The binder covers an exposed strand, a neighbouring loop and part of the adjoining sheet on the THUMP domain of a probable tRNA sulfurtransferase from Methanobrevibacter smithii.

The target sequence is GECLENLNKVFGVVSYSPAVSTYGNYEDIEKTLGEYVDNLVDDGFIGKDTRFAIKCRRVGNHDFTSQEMAAFCGSVVVKKVGCPVDLTNPELKIYVEVRDDEAFIYHEK

The starting design, a 63-residue minibinder, is QRHYYYISLRIYADETGELPYRFRKMLPADGPPRVVRRKIEREIERIYERFREVIEEYRRANQ

Predicted starting complex, target first:
């Protein structure tokens, strides 16, 4: 809207995305990410030809690495959409940020 | 599950096009649509104010 347009003219690039939190485990992240991606499909942000990447960050102790979680989340997206992974120059970045026992999911173009 | 708006501001501050400053905010998306809209607008205003402060500090430090 007006606020977004105003920021772009003065400061640079402003990005918005809906974000959702859930418990920071594989099962809850899989479910929540799946629903999040369904919404991205419905809104036209991702399709079969969209090059995407998962960006995973972790704060605290976990029984998985960022690479393991990112690979897992990437497989969830591929299974649902059938789109290609591009870690170097993705058209869509999906973030999965795990802070202790809580995970946040959001995106940037 | 809790719902938020993720807001990110990137500021181009040098010739490489990389941002020396990045503002990120996760804003809870609860309440009527008009209330959420006002919260987003206020947060954008706060980002504007912080950006001005950061630029002034940068200019002083690079005199």
């Amino acid at each position: 809207g007006e606020c977004l347009e105003n920021l772009n003219k003065v400061f640079g690039v402003v990005s918005y995305s809906p974000a959702v939190s859930t418990y920071g485990n594989y099962e809850d992240i899989e479910k929540t990410l799946g629903e999040y991606v369904d919404n991205l499909v419905d809104d036209g942000f991702i399709g079969k030809d969209t090059r995407f990447a998962i960006k995973c960050r972790r704060v605290g102790n976990h029984d998985f690495t960022s690479q393991e979680m990112a690979a897992f989340c990437g497989s969830v997206v591929v299974k649902k959409v059938g789109c290609p992974v591009d870690l170097t120059n993705p058209e869509l970045k999906i973030y999965v940020e795990v802070r202790d026992d809580e995970a946040f999911i959001y995106h940037e173009k | 599950q809790r719902h938020y708006y993720y807001i990110s501001l990137r500021i181009y501050a040098d010739e490489t096009g990389e941002l020396p400053y990045r503002f990120r905010k996760m804003l809870p998306a609860d309440g009527p649509p008009r209330v959420v809209r006002r919260k987003i607008e206020r947060e954008i205003e706060r980002i504007y104010e912080r950006f001005r402060e950061v630029i002034e500090e940068y200019r002083r430090a690079n005199q």

All structures and changes in binding here are computed, and none is confirmed by measurement. Each trial mutates the working design, the best binder so far, and only an improvement replaces it.

In the computational model, does Met26 to Gln tighten or loosen the complex? It loosens it, and Met26 stays. Neither version has a reliable placement on the target, so contacts cannot explain why. One possibility is that this position in the binder's second strand prefers a nonpolar side chain to an amide.

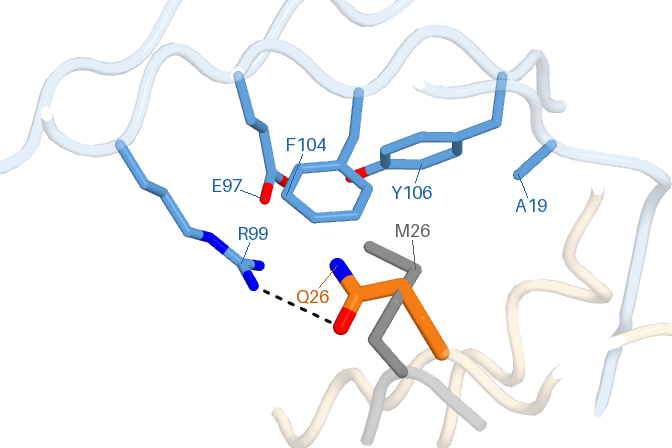
Met26 to Gln, with the old side chain gray, the new one orange, and target residues including Ala19, Phe104 and Tyr106 blue. Only one of the repeated predictions is pictured each time, with dashes for its possible hydrogen bonds; the text follows the consensus of the predictions, so the two can differ.

What is Tyr6 to Phe likely to do to binding? Likely nothing, by the prediction, so Tyr6 remains. The mutation removes a hydroxyl from the binder's first strand while keeping the ring. With the binder's placement still uncertain, this says little about the hydroxyl's role.

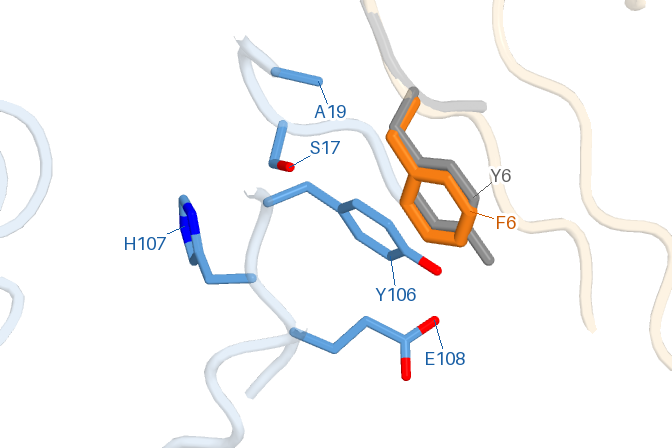
Tyr6 to Phe beside target Ser17, Tyr106 and Glu108.

Is predicted binding tighter or looser after Tyr6 to Lys and Ser8 to Tyr? Looser, and both are dropped. The first strand trades a ring for a positive charge and gains bulk two positions along. Either could be responsible, and there is no dependable structure to consult.

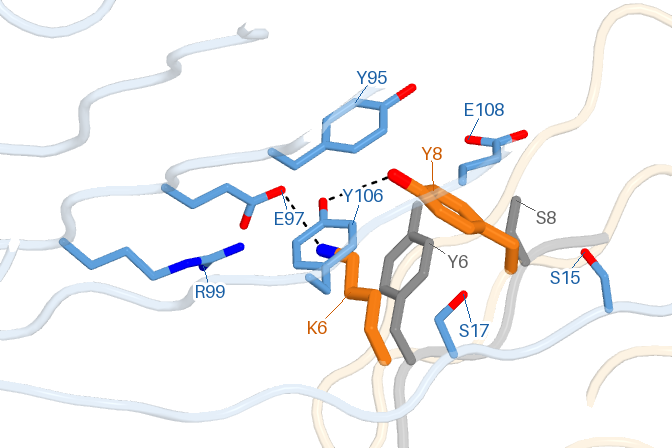
Tyr6 to Lys and Ser8 to Tyr near target Ser15, Tyr106 and Glu108.

The variant with His3 to Pro and Ile11 to Leu is predicted to bind about as well as the working design: true or false? True, and neither mutation is kept. These first-strand residues can now be located, but Pro3 only grazes target Ala19, and Leu11 just reaches target Phe11 and Gly12.

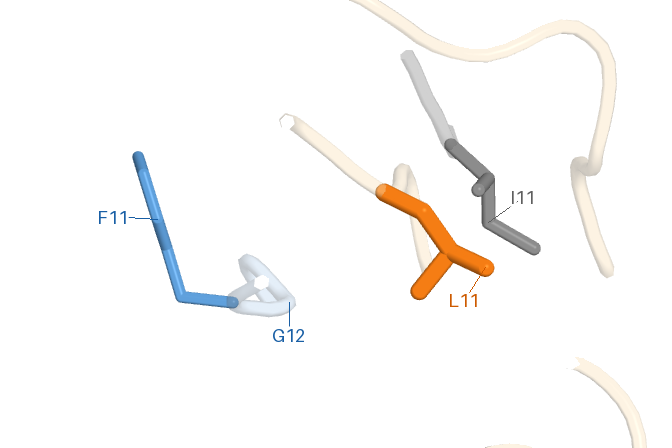
Ile11 to Leu beside target Phe11 and Gly12.

If Gln1 to Pro were the only difference, would predicted binding remain the same? No, it would increase, and Pro1 joins the working design. The previously uncertain complex now has a defined arrangement, with Pro1 brushing target Val20 and Ser21. Such light contact explains little, though proline may help by stiffening the backbone ahead of the first strand.

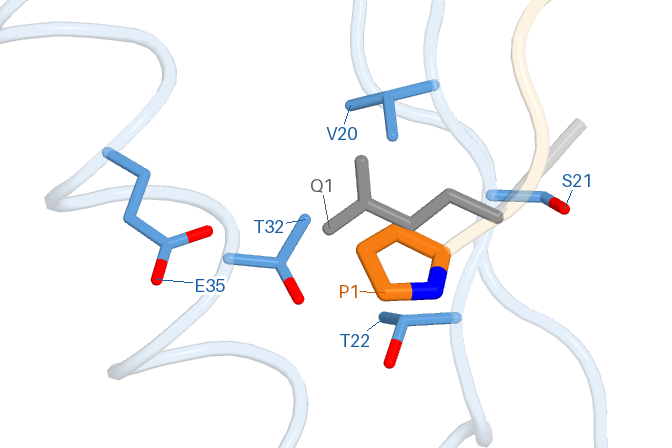
Gln1 to Pro near target Val20 and Ser21.

Do Tyr6 to Phe and Leu19 to Trp tighten or loosen the modelled complex? They loosen it and are discarded. Phe6 keeps the backbone hydrogen bond to target Ser17 and the packing against target Tyr106, adding contact with target Glu108. In the binder's loop, Leu19 skims target Val10, whereas Trp19 finds no lasting partner. Elsewhere, packing on target Val14 grows, but the binder loses Arg10's hydrogen bond to target Tyr95 and some packing on target Phe11 and Val13. Phe6 alone is neutral in the earlier trial, which casts suspicion on the bulky tryptophan, although that comparison uses a different background.

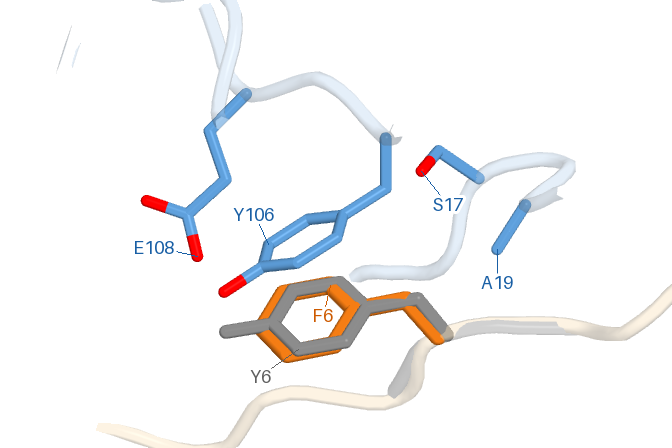
Tyr6 to Phe among target Ser17, Ala19, Tyr106 and Glu108.

What are Asp14 to Glu and Arg24 to Glu expected to do to binding? Likely enhance it, and both are carried forward. On the second strand, Arg24 puts a positive charge near target Arg57, while Glu24 forms a salt bridge with it. In the loop, Glu14 retains the backbone bond and packing with target Lys9, and its longer side chain reaches target Phe11. Binder Arg22 also gains a salt bridge to target Glu108, though it approaches target Arg57. Turning repulsion into attraction is a plausible cause, but neither mutation is tested alone.

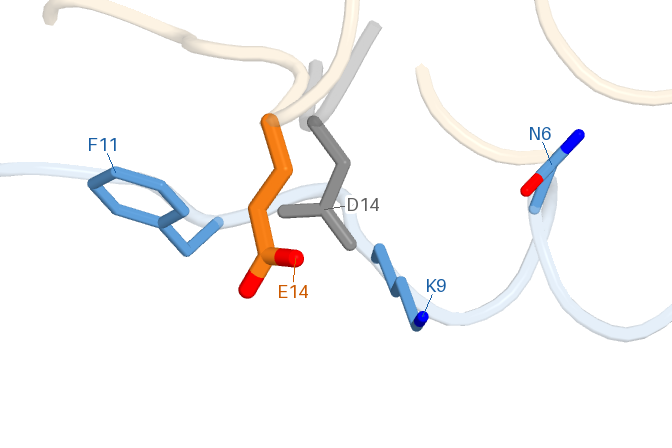
Asp14 to Glu near target Asn6, Lys9 and Phe11.

Tighter or looser binding in the model after Tyr12 to Trp? Neither, really, so Tyr12 stays. Both first-strand residues bond to the backbone of target Phe11 and rest against target Phe11 and Val13. The larger ring apparently finds nothing more to hold.

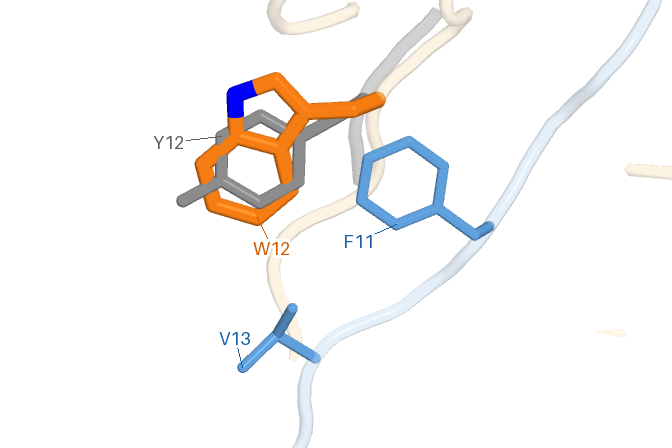
Tyr12 to Trp beside target Phe11 and Val13.

Ser8 to Val with Arg10 to Glu leaves predicted binding about equal: true or false? False; the variant is predicted to bind worse and is set aside. The backbone bonds to target Ser15 and Val13 survive. However, Ser8's hydrogen bond and Arg10's salt bridge to target Glu108 disappear, as does Arg10's hydrogen bond to target Tyr95. Valine has no hydroxyl, and glutamate shares the charge of target Glu108. These losses seem to outweigh relief from repulsion near target Lys93 and Arg57.

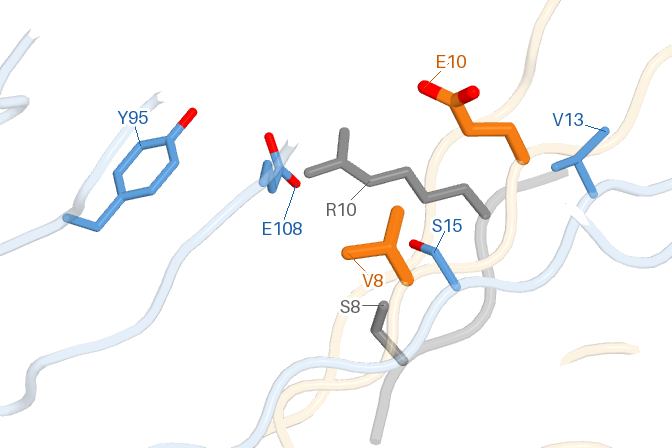
Ser8 to Val and Arg10 to Glu near target Ser15, Tyr95 and Glu108.

If only Leu9 to Ala and Pro20 to Leu were made, would computed binding stay the same? No, it would increase, and both enter the working design. In the first strand, Leu9 lies against target Gly12, while the smaller Ala9 scarcely meets target Val13 and Val14. In the second, Leu20 reaches target Val10, where Pro20 has no persistent contact. Binder Ile55 also settles against that valine. This nonpolar cluster may account for the gain, despite Arg10 losing its bond to target Tyr95, but the mutations' shares are unknown.

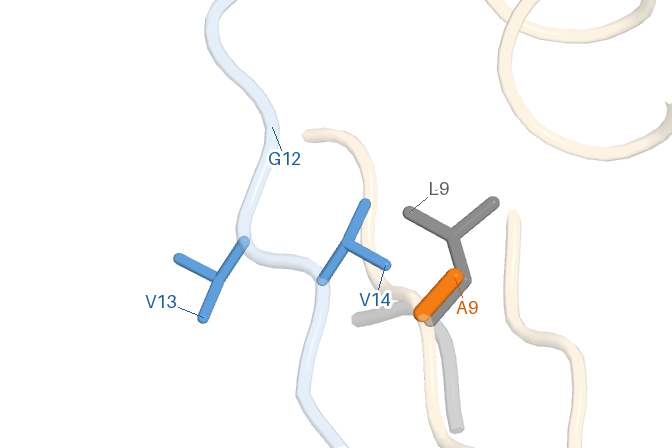
Leu9 to Ala beside target Gly12, Val13 and Val14.

In the model, do Tyr4 to Ile and Asn62 to Tyr tighten or loosen the complex? They loosen it greatly, and neither is retained. Ile4 preserves the first strand's backbone bond to target Ala19 and packing on target Ala19 and Phe104, but loses target Ser21. In the helix, Asn62's faint contact with target Asn8 vanishes. Despite new polar contacts with target Glu97 and Arg99, binder Arg10 loses its salt bridge, and binder Met26 leaves target Ala19 and Tyr106. The cost may lie in this wider rearrangement.

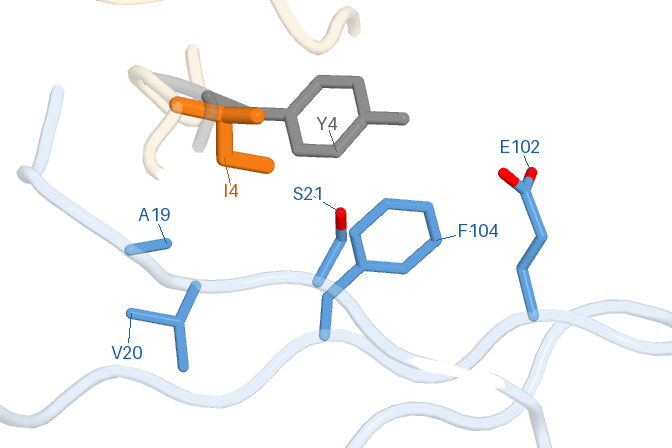
Tyr4 to Ile near target Ala19, Ser21 and Phe104.

What are His3 to Phe and Tyr4 to Met predicted to do to binding? Likely diminish it, so the working design stands. His3 rests on target Val20, whereas Phe3 merely brushes target Ala19. Met4 keeps the backbone bond and packing with target Ala19, but exchanges target Ser21 and Phe104 for target Val20. A flexible chain may cover this patch less well than a ring, though position 3 could matter as much.

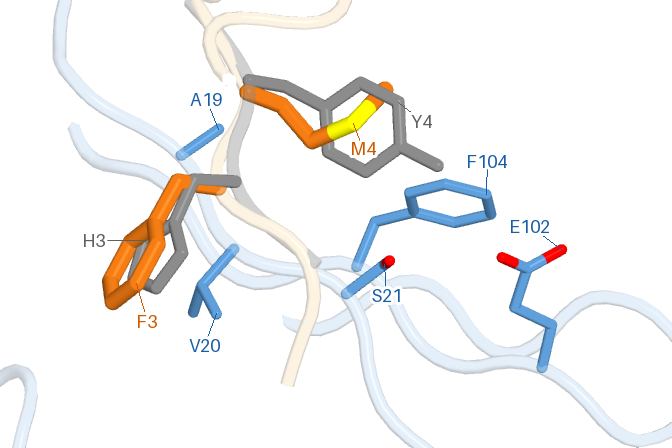
His3 to Phe and Tyr4 to Met near target Ala19, Val20 and Phe104.

Is modelled binding tighter or looser after Ile11 to Leu and Val36 to Ile? Much tighter, and both are kept. Local contacts do not explain so large a change: either residue at position 11 lies against target Val10, and neither at helix position 36 steadily touches the target. Farther along the helix, binder Tyr48 gains packing on target Val14, and binder Arg59 bonds to the backbone of target Asn8, while contacts from Tyr4 to target Ser21 and Glu14 to target Phe11 lapse. Perhaps the helix seats better. Leu11 also appears in an earlier neutral pair, so any benefit from it may depend on context.

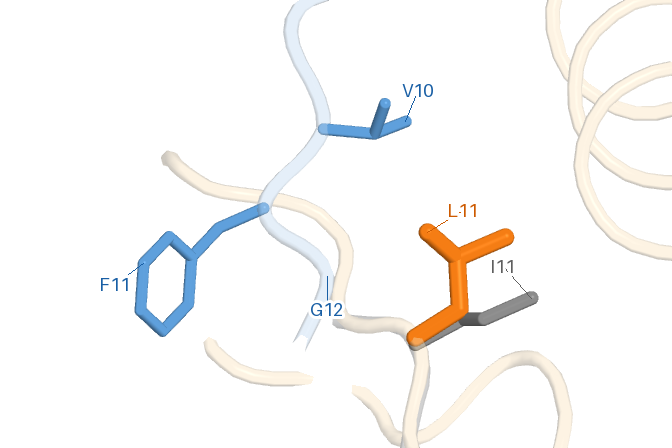
Ile11 to Leu near target Val10, Phe11 and Gly12.

The variant with Tyr5 to Trp and Ile55 to Thr roughly matches the working design in predicted binding: true or false? True, so it is not adopted. Trp5 keeps the first strand's contacts with target Tyr16 and Pro18 and adds target Ser17, while binder Ile7 slips off target Tyr16. In the helix, Thr55 still meets target Val10. The mutations may each be tolerated, or their effects may cancel.

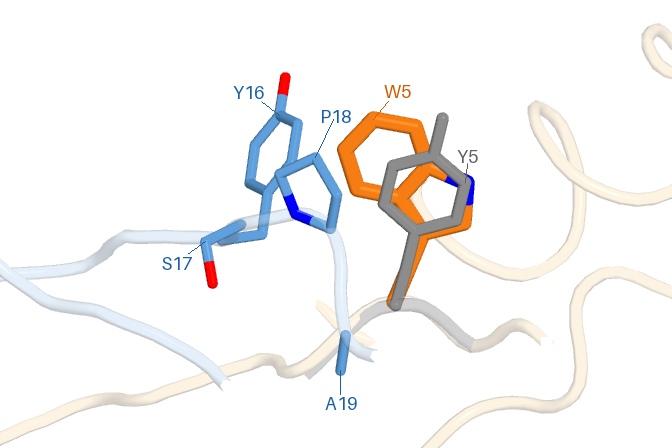
Tyr5 to Trp beside target Tyr16, Ser17 and Pro18.

If Pro1 to Asn and Tyr4 to Trp were the only differences, would predicted binding remain the same? Yes, about the same, and the working design is unchanged. Pro1 hardly reaches target Ser21, whereas Asn1 touches target Val20 and hydrogen-bonds to target Thr22 and Thr32. Trp4 retains tyrosine's contacts and adds target Val20 and Ser21, with a hydrogen bond to the latter. The new bonds may only repay the cost of displacing water.

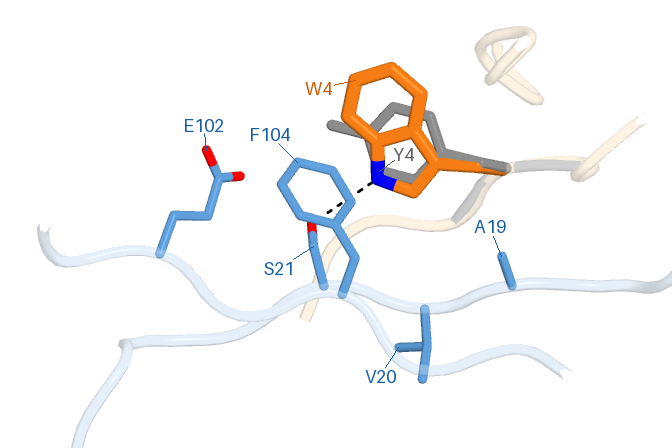
Tyr4 to Trp among target Ala19, Val20, Ser21 and Phe104.

Do Ser8 to Ile and Arg10 to Val tighten or loosen the computed complex? They loosen it and are dropped. Backbone pairing persists, and binder Val10 leans on target Val13, but neither nonpolar side chain can replace the hydrogen bond and salt bridge to target Glu108. Binder Tyr6 also stops packing on that glutamate, and binder Arg59 loses its bond to target Asn8. As with the earlier mutations of this pair, the result suggests that target Glu108 needs polar partners.

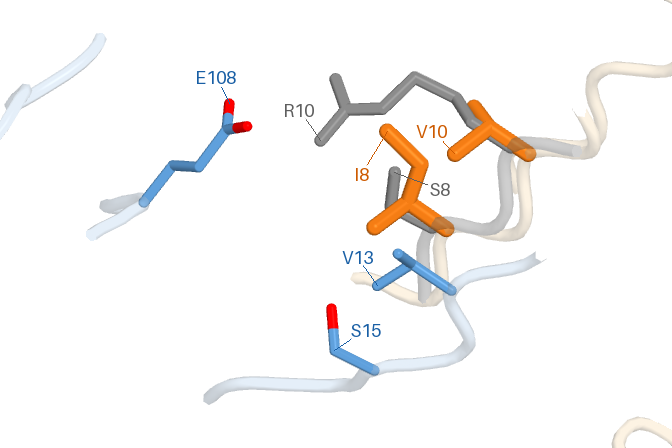
Ser8 to Ile and Arg10 to Val near target Val13, Ser15 and Glu108.

The best design overall carries Gln1 to Pro, Leu9 to Ala, Ile11 to Leu, Asp14 to Glu, Pro20 to Leu, Arg24 to Glu and Val36 to Ile. It is predicted to bind far better than the start, with a confidently modelled interface.

Its sequence is PRHYYYISARLYAEETGELLYRFEKMLPADGPPRVIRRKIEREIERIYERFREVIEEYRRANQ

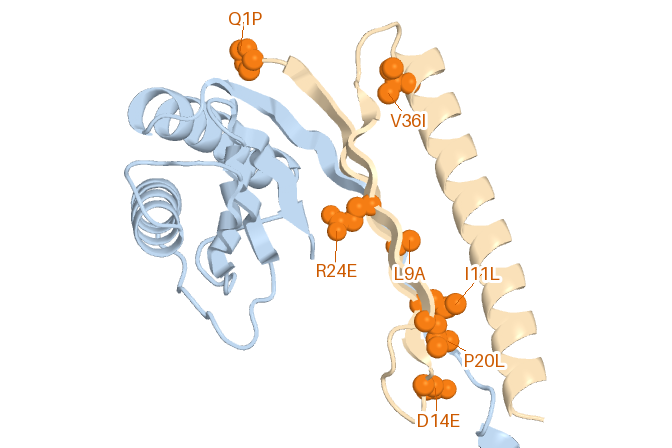
The whole final complex, with the target pale blue, the binder pale orange, and side chains that differ from the start as orange spheres.

The predictions favor a binder strand whose even positions from 2 to 12 pair with the target's backbone, extended by loop residue 14. Along it, they favor an aromatic ring at 4 against target Ala19 and Phe104, and Tyr6, Ser8 and Arg10 around target Glu108. Beside it, they favor Met26 against the sheet, an acid at 24 facing target Arg57, and proline at the chain's start. Nonpolar side chains at 11 and 55 cover target Val10, while hydrophobic helix positions 40, 44, 47, 48 and 51 cover target Val14 and Tyr16.

Although much of the evidence comes from paired mutations, the predictions argue against removing the polar partners of target Glu108, placing positive charge at 24, or giving up the ring at 4. Enlarging the tyrosines at 4, 5 or 12 to tryptophan brings no predicted gain in the variants tried.